The target was a bacterial HPt domain-containing protein.

Target sequence: MTIVYEIDKELEEIVPAFMNARNKDIELLKNFFAEKNYEEIRSIGHKVKGTAGSYEFMGLSEIGGKMEKAATDHDDASLEKLIVEYEDHVSQIQIKYI

Starting nanobody, numbered sequentially along the chain: EVQLVESGGGLVQAGGSLRLSCAASGFTIRFYSMTWYRQAPGKEREWVAAISALGSTYYADSVKGRFTISRDNSKNTVYLQMNSLKPEDTAVYYCNVVIVSRSGTDYDYWGQGTQVTVSS

Computed backbone of the complex, before any changes:
């Protein structure tokens, strides 16, 4: 399954760096969860929320916000599901410049 | 050097209005979501409103219908129009941007804040 984001062509220079960062976060999130490093997960959640929001990747932005909240609450069950959801979402993204 | 400077805060009676400004330098806001947060004494920093690079606006439930975020890319400035102010809106208001570098590193920038005090 693919998740298509239609992105203004003016943003073509910036979006690849954004995607690179979000892909790096996959392994970071898994490692921090294993270490129960909630502050780092919260920080990643905040940054995902903000950067995805810039380019209207609103599905991804929502996942970022939920991870931030769940990390603040030390909610392991939610975090485990959200990190899987994050990885699935990011790996399925297709970008169409319009 | 990236810098965010908020202004427009002050003391206002309940029911009144204020307009906050966030002037950005060292980058163009054109390509980024700009966000307002607030922090009341003794409370955690709270997300208030955001405006995407494409102009879409988003609000916390507590401010919907009362606050309006806008951007003027030509002035490199973001605004928060605050109407029907309540004592509960009393806080320091902060402007925030997260910028991703070409190498994929996130940089989180915050302004110094502007005080809003709403008296009953």
């Amino acid at each position: 399954m693919t998740i298509v984001y239609e992105i203004d062509k003016e943003l073509e220079e910036i979006v690849p760096a954004f995607m690179n960062a979000r892909n790096k976060d996959i392994e970071l999130l898994k490692n921090f969860f294993a270490e129960k490093n909630y502050e780092e997960i919260r920080s990643i959640g905040h940054k995902v929320k903000g950067t995805a929001g810039s380019y209207e990747f609103m599905g991804l932005s929502e996942i970022g916000g939920k991870m931030e909240k769940a990390a603040t609450d030390h909610d392991d069950a939610s975090l485990e599901k959200l990190i899987v959801e994050y990885e699935d979402h990011v790996s399925q993204i297709q970008i169409k410049y319009i | 050097e990236v810098q965010l400077v908020e202004s427009g805060g002050g003391l206002v009676q309940a029911g009144g209005s204020l307009r906050l400004s966030c002037a950005a330098s060292g980058f163009t806001i054109r390509f980024y979501s700009m966000t307002w947060y607030r922090q009341a004494p003794g409370k955690e920093r709270e997300w208030v409103a955001a405006i995407s690079a494409l102009g879409s606006t988003y609000y916390a439930d507590s401010v919907k219908g009362r606050f309006t975020i806008s951007r003027d890319n030509s002035k490199n400035t973001v605004y928060l129009q605050m109407n029907s102010l309540k004592p509960e809106d009393t806080a320091v208001y902060y402007c925030n941007v997260v910028i991703v570098s070409r190498s994929g590193t996130d940089y989180d920038y915050w302004g110094q804040g502007t005080q809003v005090t709403v008296s009953s």

Every structure and binding effect here came from computation, and none from measurement.

## Candidate 1: position 31

We began with phenylalanine 31 to tyrosine, in the binder's CDR1, where the ring had rested against target Ile14. The predicted classification was affinity-enhancing, and this became the running best. Tyr31 kept that contact, reached target Leu11 and made a backbone hydrogen bond to target Tyr55, while binder Arg102 paired with target Glu13. Fuller coverage of the hydrophobic patch probably helped.

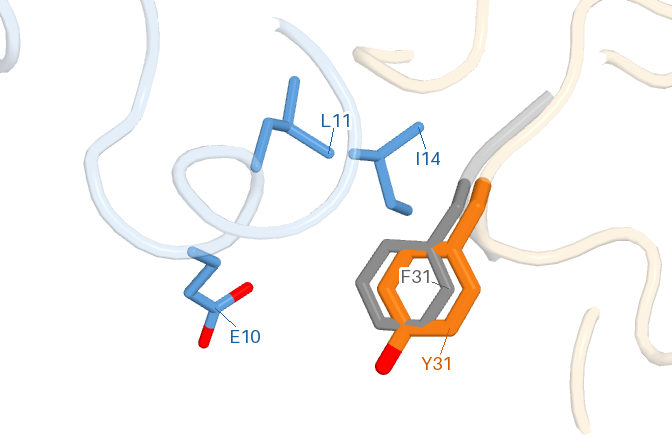
Phenylalanine 31 to tyrosine, with the old side chain gray, the new one orange, and target Glu10, Leu11 and Ile14 blue. These views use one predicted model apiece and draw its polar contacts as dashes; the text goes by what most predictions agree on, which may be fewer bonds.

## Candidate 2: position 56

Next came serine 56 to arginine, in CDR2, replacing a hydrogen-bond partner of target Glu56. I'd call this a loser for predicted binding. Arginine lay against the glutamate without forming a salt bridge, and binder Ser52 lost its packing there. New contacts from binder Leu54 and Tyr58 apparently did not compensate.

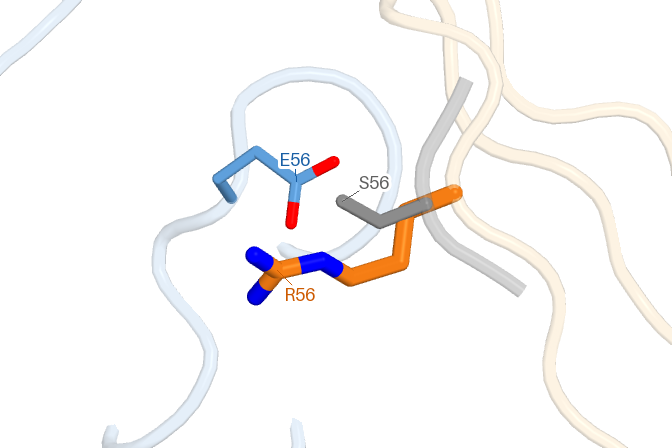
Serine 56 to arginine, beside target Glu56.

## Candidate 3: positions 52 and 108

This candidate combined serine 52 to aspartate with aspartate 108 to serine. The original residues had hydrogen-bonded to target Glu56 and His46, respectively. The pair strongly disfavored modelled binding, and no reliable complex emerged. Charge repulsion at Glu56 or a lost histidine bond could have been responsible.

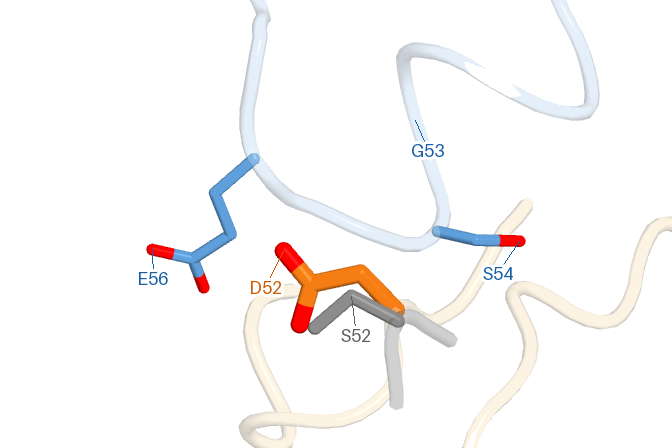
Serine 52 to aspartate, near target Gly53, Ser54 and Glu56.

## Candidate 4: position 56

Serine 56 to aspartate again replaced the binder's hydroxyl bonded to target Glu56. This mutant was predicted to be affinity-reducing. Two negative charges now sat close together, and binder Ser52 lost its packing against the glutamate. Trading a hydrogen bond for repulsion was the likely cost.

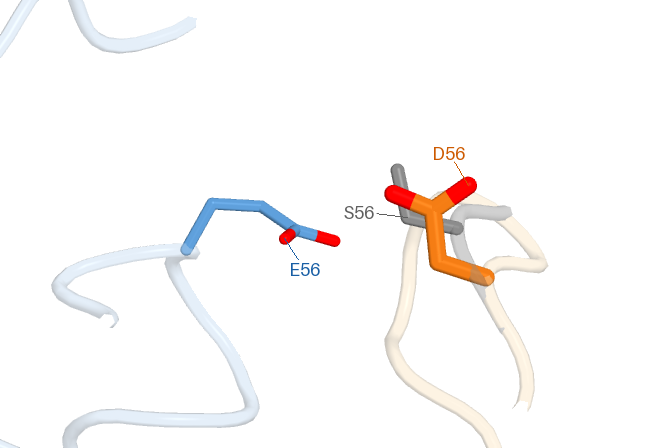
Serine 56 to aspartate, beside target Glu56.

## Candidate 5: position 52

Serine 52 to arginine changed a binder residue that both touched and hydrogen-bonded to target Glu56. I'd count it a loser for computed binding. Arginine gained a salt bridge to Glu56 and contact with target Met58, but binder Ala53 and Ser56 lost their hydrogen bonds. Its bulk seemingly unsettled the loop.

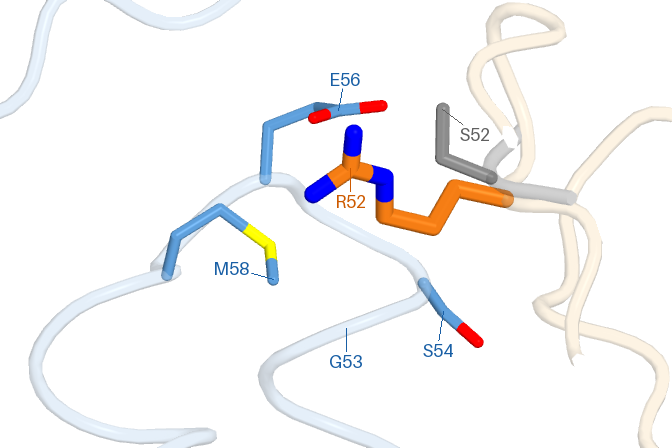
Serine 52 to arginine, among target Gly53, Ser54, Glu56 and Met58.

## Candidate 6: position 101

In CDR3, serine 101 to arginine altered a residue that only grazed target Ala17. The mutation disfavored predicted binding. Arginine made no closer approach, and binder Arg102 lost its salt bridge to target Glu13. Adjacent positive charges may have disturbed the loop, though the contacts offered little explanation.

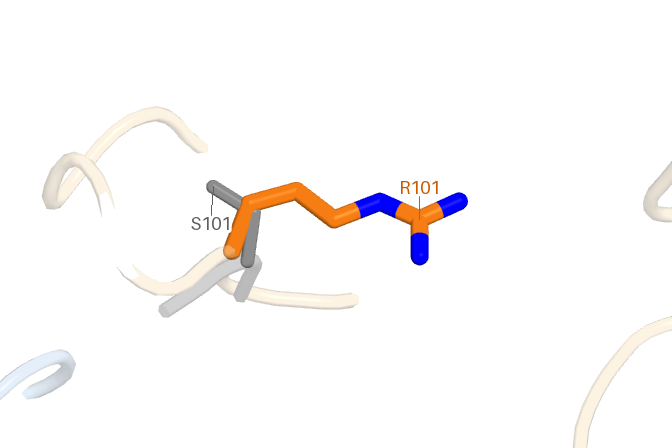
Serine 101 to arginine, with no target residue near enough to draw.

## Candidate 7: position 53

The mutation was alanine 53 to leucine, where the binder's backbone had bonded to the backbone of target Ser54. Its computed classification was affinity-reducing. Leucine reached target Leu11 and Glu56, but the backbone bond vanished, along with contacts from binder Tyr31, Ser52 and Ser56. The larger side chain probably pushed the loop out of place.

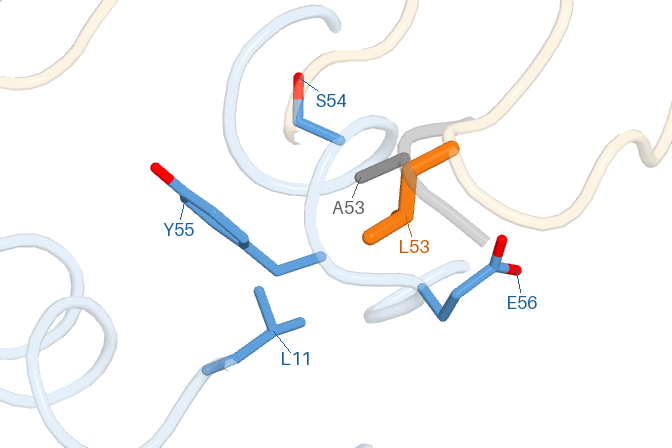
Alanine 53 to leucine, near target Leu11, Ser54, Tyr55 and Glu56.

## Candidate 8: position 58

Tyrosine 58 to tryptophan enlarged the binder's ring lying against target Met58. I'd call it neutral for predicted binding, so it was not kept. Tryptophan touched both Met58 and Glu56 of the target, while binder Trp47 and Arg102 each lost a contact. Gains and losses may have cancelled.

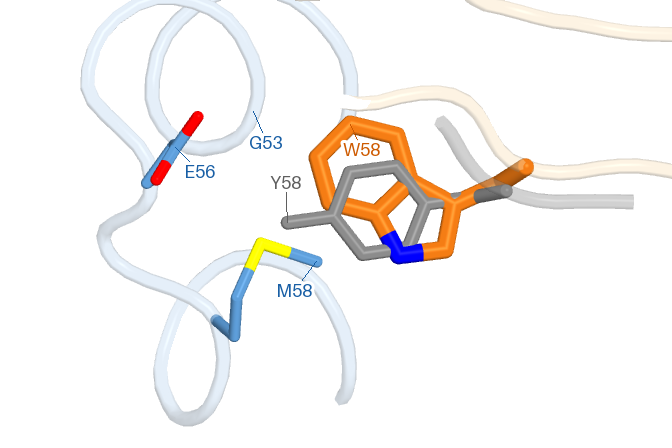
Tyrosine 58 to tryptophan, near target Gly53, Glu56 and Met58.

## Candidate 9: positions 52 and 100

Here serine 52 to aspartate accompanied valine 100 to serine. The serine had bonded to target Glu56, and the valine had nestled against target Ala17 and Phe18. Together they heavily disfavored computed binding, leaving no trustworthy binding geometry. Asp52 had now featured in two such results, which cast suspicion on it, although lost hydrophobic contact could also have mattered.

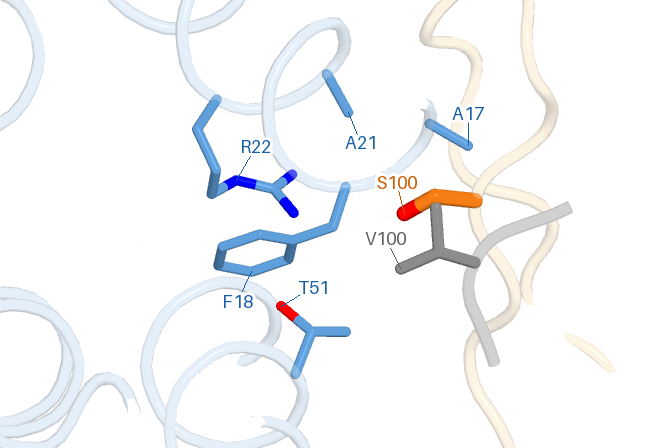
Valine 100 to serine, among target Ala17, Phe18, Ala21, Arg22 and Thr51.

## Candidate 10: position 58

Tyrosine 58 to phenylalanine removed the hydroxyl from the binder's ring beside target Met58. The prediction was affinity-neutral, and the running best stood. Phenylalanine kept the methionine contact, though binder Arg102 lost its salt bridge. With three aromatic residues performing alike, the ring seemed to matter more than its polar group.

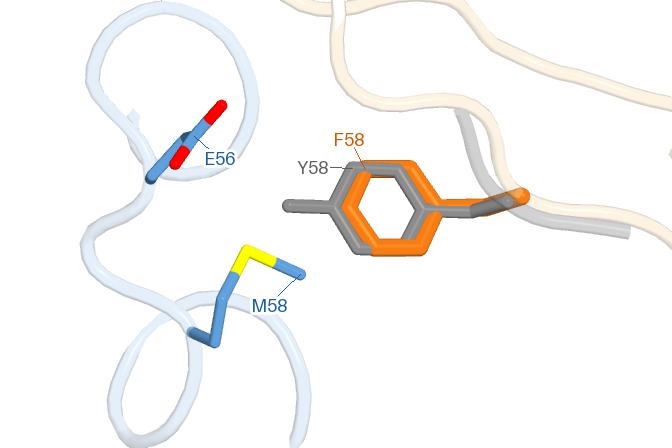
Tyrosine 58 to phenylalanine, beside target Glu56 and Met58.

## Candidate 11: positions 33 and 56

Serine 33 to glycine came with serine 56 to arginine. Binder Ser33 had touched target Ser54 and made a backbone hydrogen bond to it, while binder Ser56 had bonded to target Glu56. I'd call the pair a big winner for predicted binding, and both mutations entered the running best.

Gly33 kept the backbone bond, and Arg56 now formed a salt bridge with the glutamate. Since the arginine alone had hurt, glycine made the difference here, perhaps by letting the binder settle closer to the target helix. Glycine was never tried alone, so the arginine's share remained uncertain.

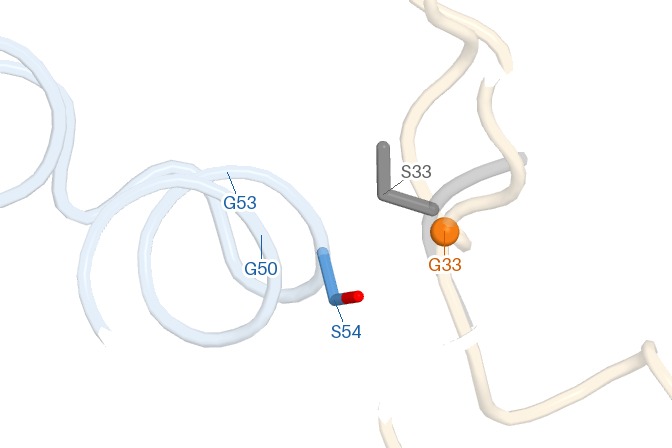
Serine 33 to glycine, facing target Gly50, Gly53 and Ser54.

## Candidate 12: positions 104 and 106

Glycine 104 to serine was paired with aspartate 106 to serine. The glycine had skimmed target Ala17, Asn20, Ala21 and Lys24. The aspartate had formed a salt bridge with target Arg22 and touched target Lys47, despite the like charge of target Asp25 nearby. These mutations sharply disfavored modelled binding.

Ser104 bonded to target Ala17 and Asn20, and Ser106 to target Arg22 and Lys47, but binder Ser103 lost its bond to Asn20. The new hydrogen bonds apparently could not replace the charge pair, the glycine's flexibility, or both.

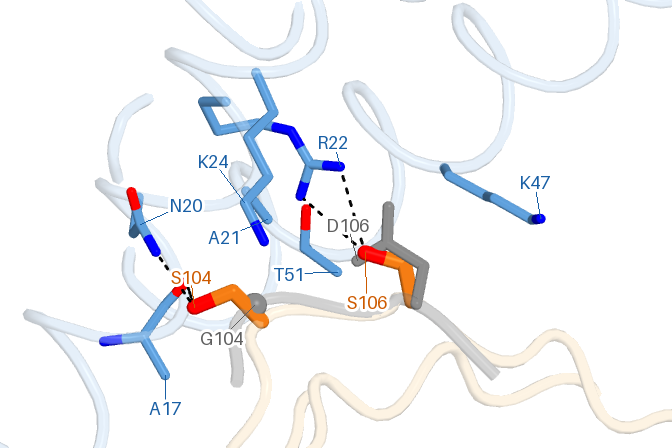
Glycine 104 to serine and aspartate 106 to serine, near target Ala17, Asn20, Arg22 and Lys47.

## Candidate 13: position 32

Tyrosine 32 to asparagine changed a CDR1 residue that only brushed target Ser54 and Tyr55. It was classed as affinity-enhancing in the prediction and joined the running best. Asparagine stayed just as peripheral, and binder Leu54 lost contact with target Glu56, so the contacts did not explain the gain.

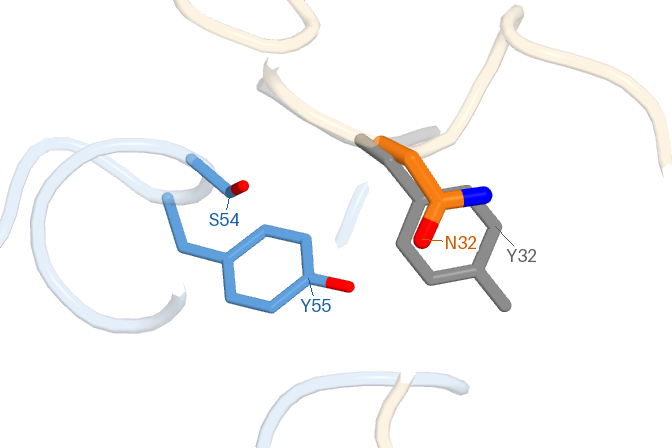
Tyrosine 32 to asparagine, near target Ser54 and Tyr55.

## Candidate 14: positions 100 and 106

Then came valine 100 to isoleucine with aspartate 106 to asparagine. The valine now sat against target Ala17 and Thr51, and the aspartate still paired with target Arg22. I'd call this a heavy loser for computed binding. Isoleucine added contact with target Phe18, while asparagine offered Arg22 only a hydrogen bond. The missing charge was a plausible cause, though crowding by isoleucine could not be excluded.

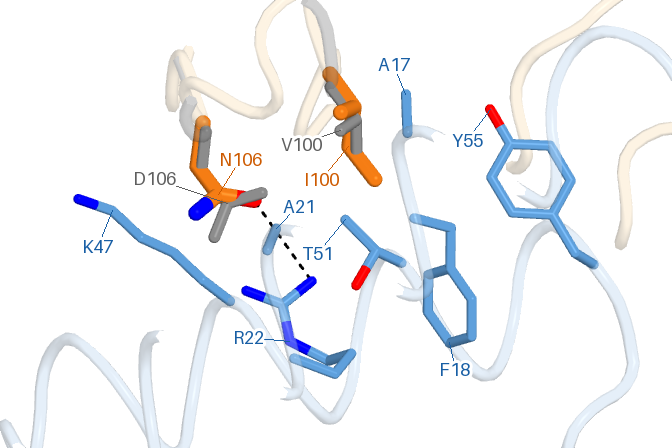
Valine 100 to isoleucine and aspartate 106 to asparagine, near target Ala17, Phe18, Arg22, Lys47 and Thr51.

## Candidate 15: positions 54 and 106

Leucine 54 to asparagine was combined with aspartate 106 to tryptophan. The leucine had leaned on target Asp8 and Leu11, and the aspartate had engaged target Arg22 and Lys47. The combination greatly disfavored predicted binding, and the binder could not be placed with confidence. Shedding hydrophobic contact or putting a bulky ring in place of a charge could each have done it.

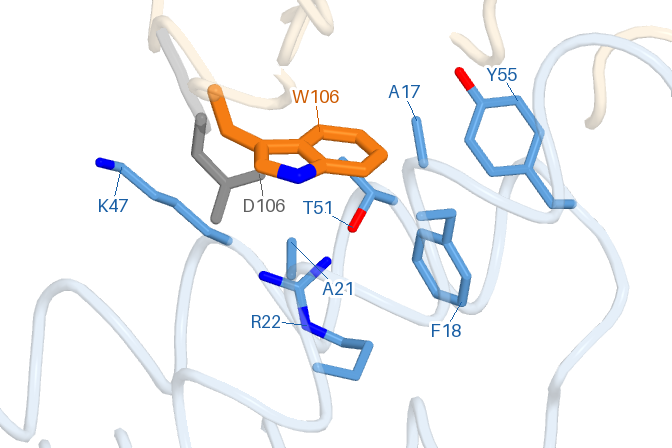
Aspartate 106 to tryptophan, among target residues including Phe18, Arg22, Lys47 and Tyr55.

## Candidate 16: positions 52 and 56

Serine 52 to tyrosine came with arginine 56 to lysine. Both original residues had touched target Glu56, the serine also through a hydrogen bond. The computed verdict was affinity-reducing. Tyrosine lay against target Gly53, Ser54 and Met58 instead, lysine hardly reached the glutamate, and binder Tyr31 lost its backbone bond. A looser hold on Glu56, from either mutation, was the likely reason.

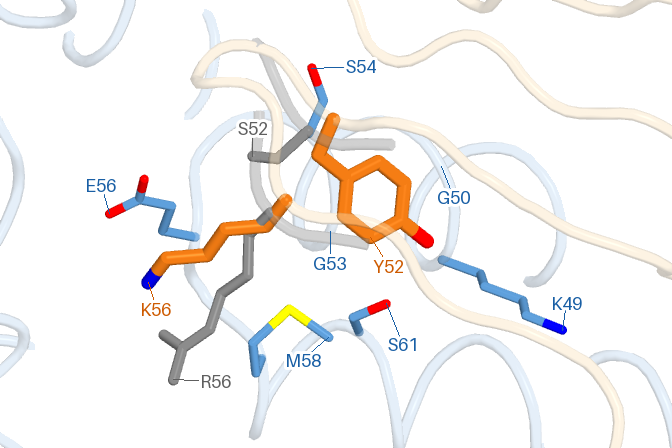
Serine 52 to tyrosine and arginine 56 to lysine, near target Gly53, Ser54, Glu56 and Met58.

## Candidate 17: position 96

Asparagine 96 to serine shortened a binder side chain that hydrogen-bonded to target His46. I'd rate it a major loser for modelled binding. Serine made no lasting contact with the target, probably because it could not reach the histidine.

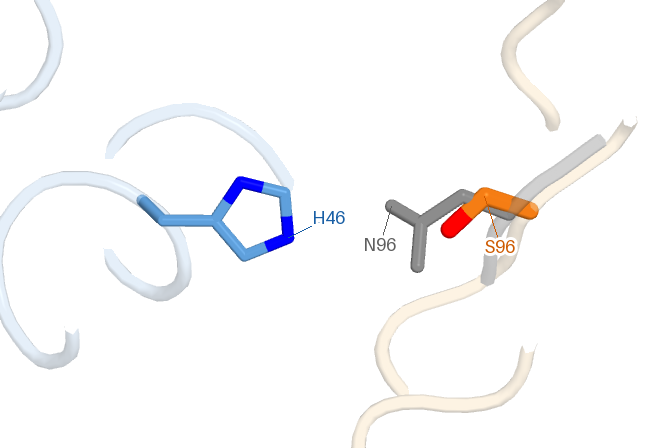
Asparagine 96 to serine, beside target His46.

## Candidate 18: position 52

Serine 52 to arginine returned, now alongside binder Asn32, Gly33 and Arg56, with the serine still bonded to target Glu56. It strongly disfavored predicted binding. This time arginine met target Gly53 and Ser54, bonding to the former's backbone, while binder Tyr31 lost its backbone bond and binder Tyr58 left target Met58. Again, bulk here seemed to displace neighboring contacts.

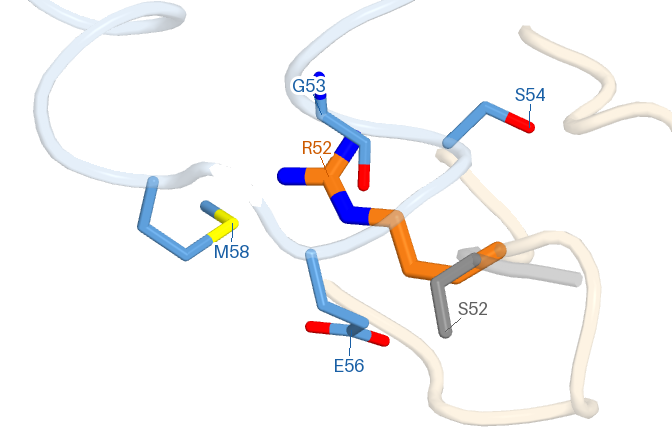
Serine 52 to arginine, among target Gly53, Ser54, Glu56 and Met58.

## Candidate 19: position 98

Valine 98 to phenylalanine enlarged a binder residue tucked against target His46, Lys47 and Thr51. The predicted classification was strongly affinity-reducing. The ring kept those contacts and added target Gly50, but binder Asn96 and Asp108 both lost their hydrogen bonds to His46. It probably crowded the histidine away from its partners.

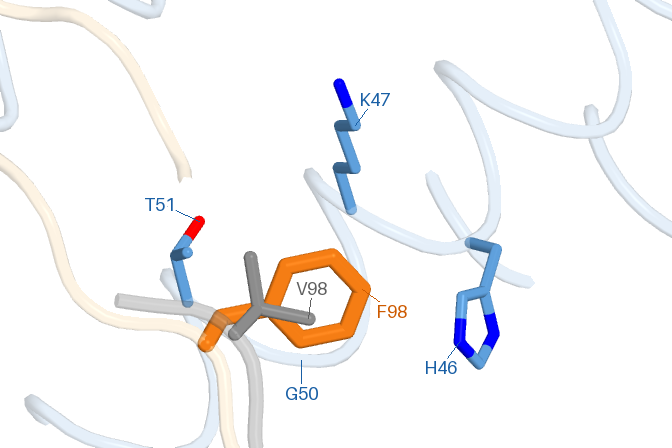
Valine 98 to phenylalanine, against target His46, Lys47, Gly50 and Thr51.

## What the predictions favored

The best design overall was candidate 13, carrying Tyr31, Asn32, Gly33 and Arg56. Its modelled interface was confident, and its predicted binding far exceeded that of the starting nanobody.

Final sequence: EVQLVESGGGLVQAGGSLRLSCAASGFTIRYNGMTWYRQAPGKEREWVAAISALGRTYYADSVKGRFTISRDNSKNTVYLQMNSLKPEDTAVYYCNVVIVSRSGTDYDYWGQGTQVTVSS

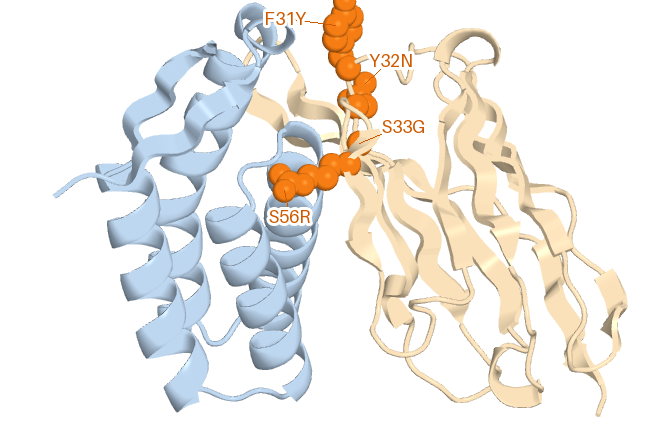
The final complex, with the target pale blue, the binder pale orange and the side chains that differ from the start as orange spheres.

The predictions favored polar partners around target His46, supplied by binder Tyr37, Asn96 and Asp108, with a compact valine at binder position 98. They also appeared to favor a negative charge at binder 106, opposite target Arg22, although that position was only ever changed alongside another.

Around target Ser54 and Glu56, the preference was for small residues that preserved hydrogen bonds: binder Gly33, Ser52 and Ala53. Binder Arg56 succeeded only in company with Gly33, and its salt bridge did not persist in the final model. Elsewhere, the models favored binder Tyr31 against target Ile14, asparagine over tyrosine at binder 32, and any of the three aromatic residues tried at binder 58, against target Met58.

The things to avoid, by these predictions, were acidic side chains near target Glu56, bulk at binder positions 52, 53 and 98, arginine at binder 101, and new contacts bought at the expense of existing hydrogen bonds.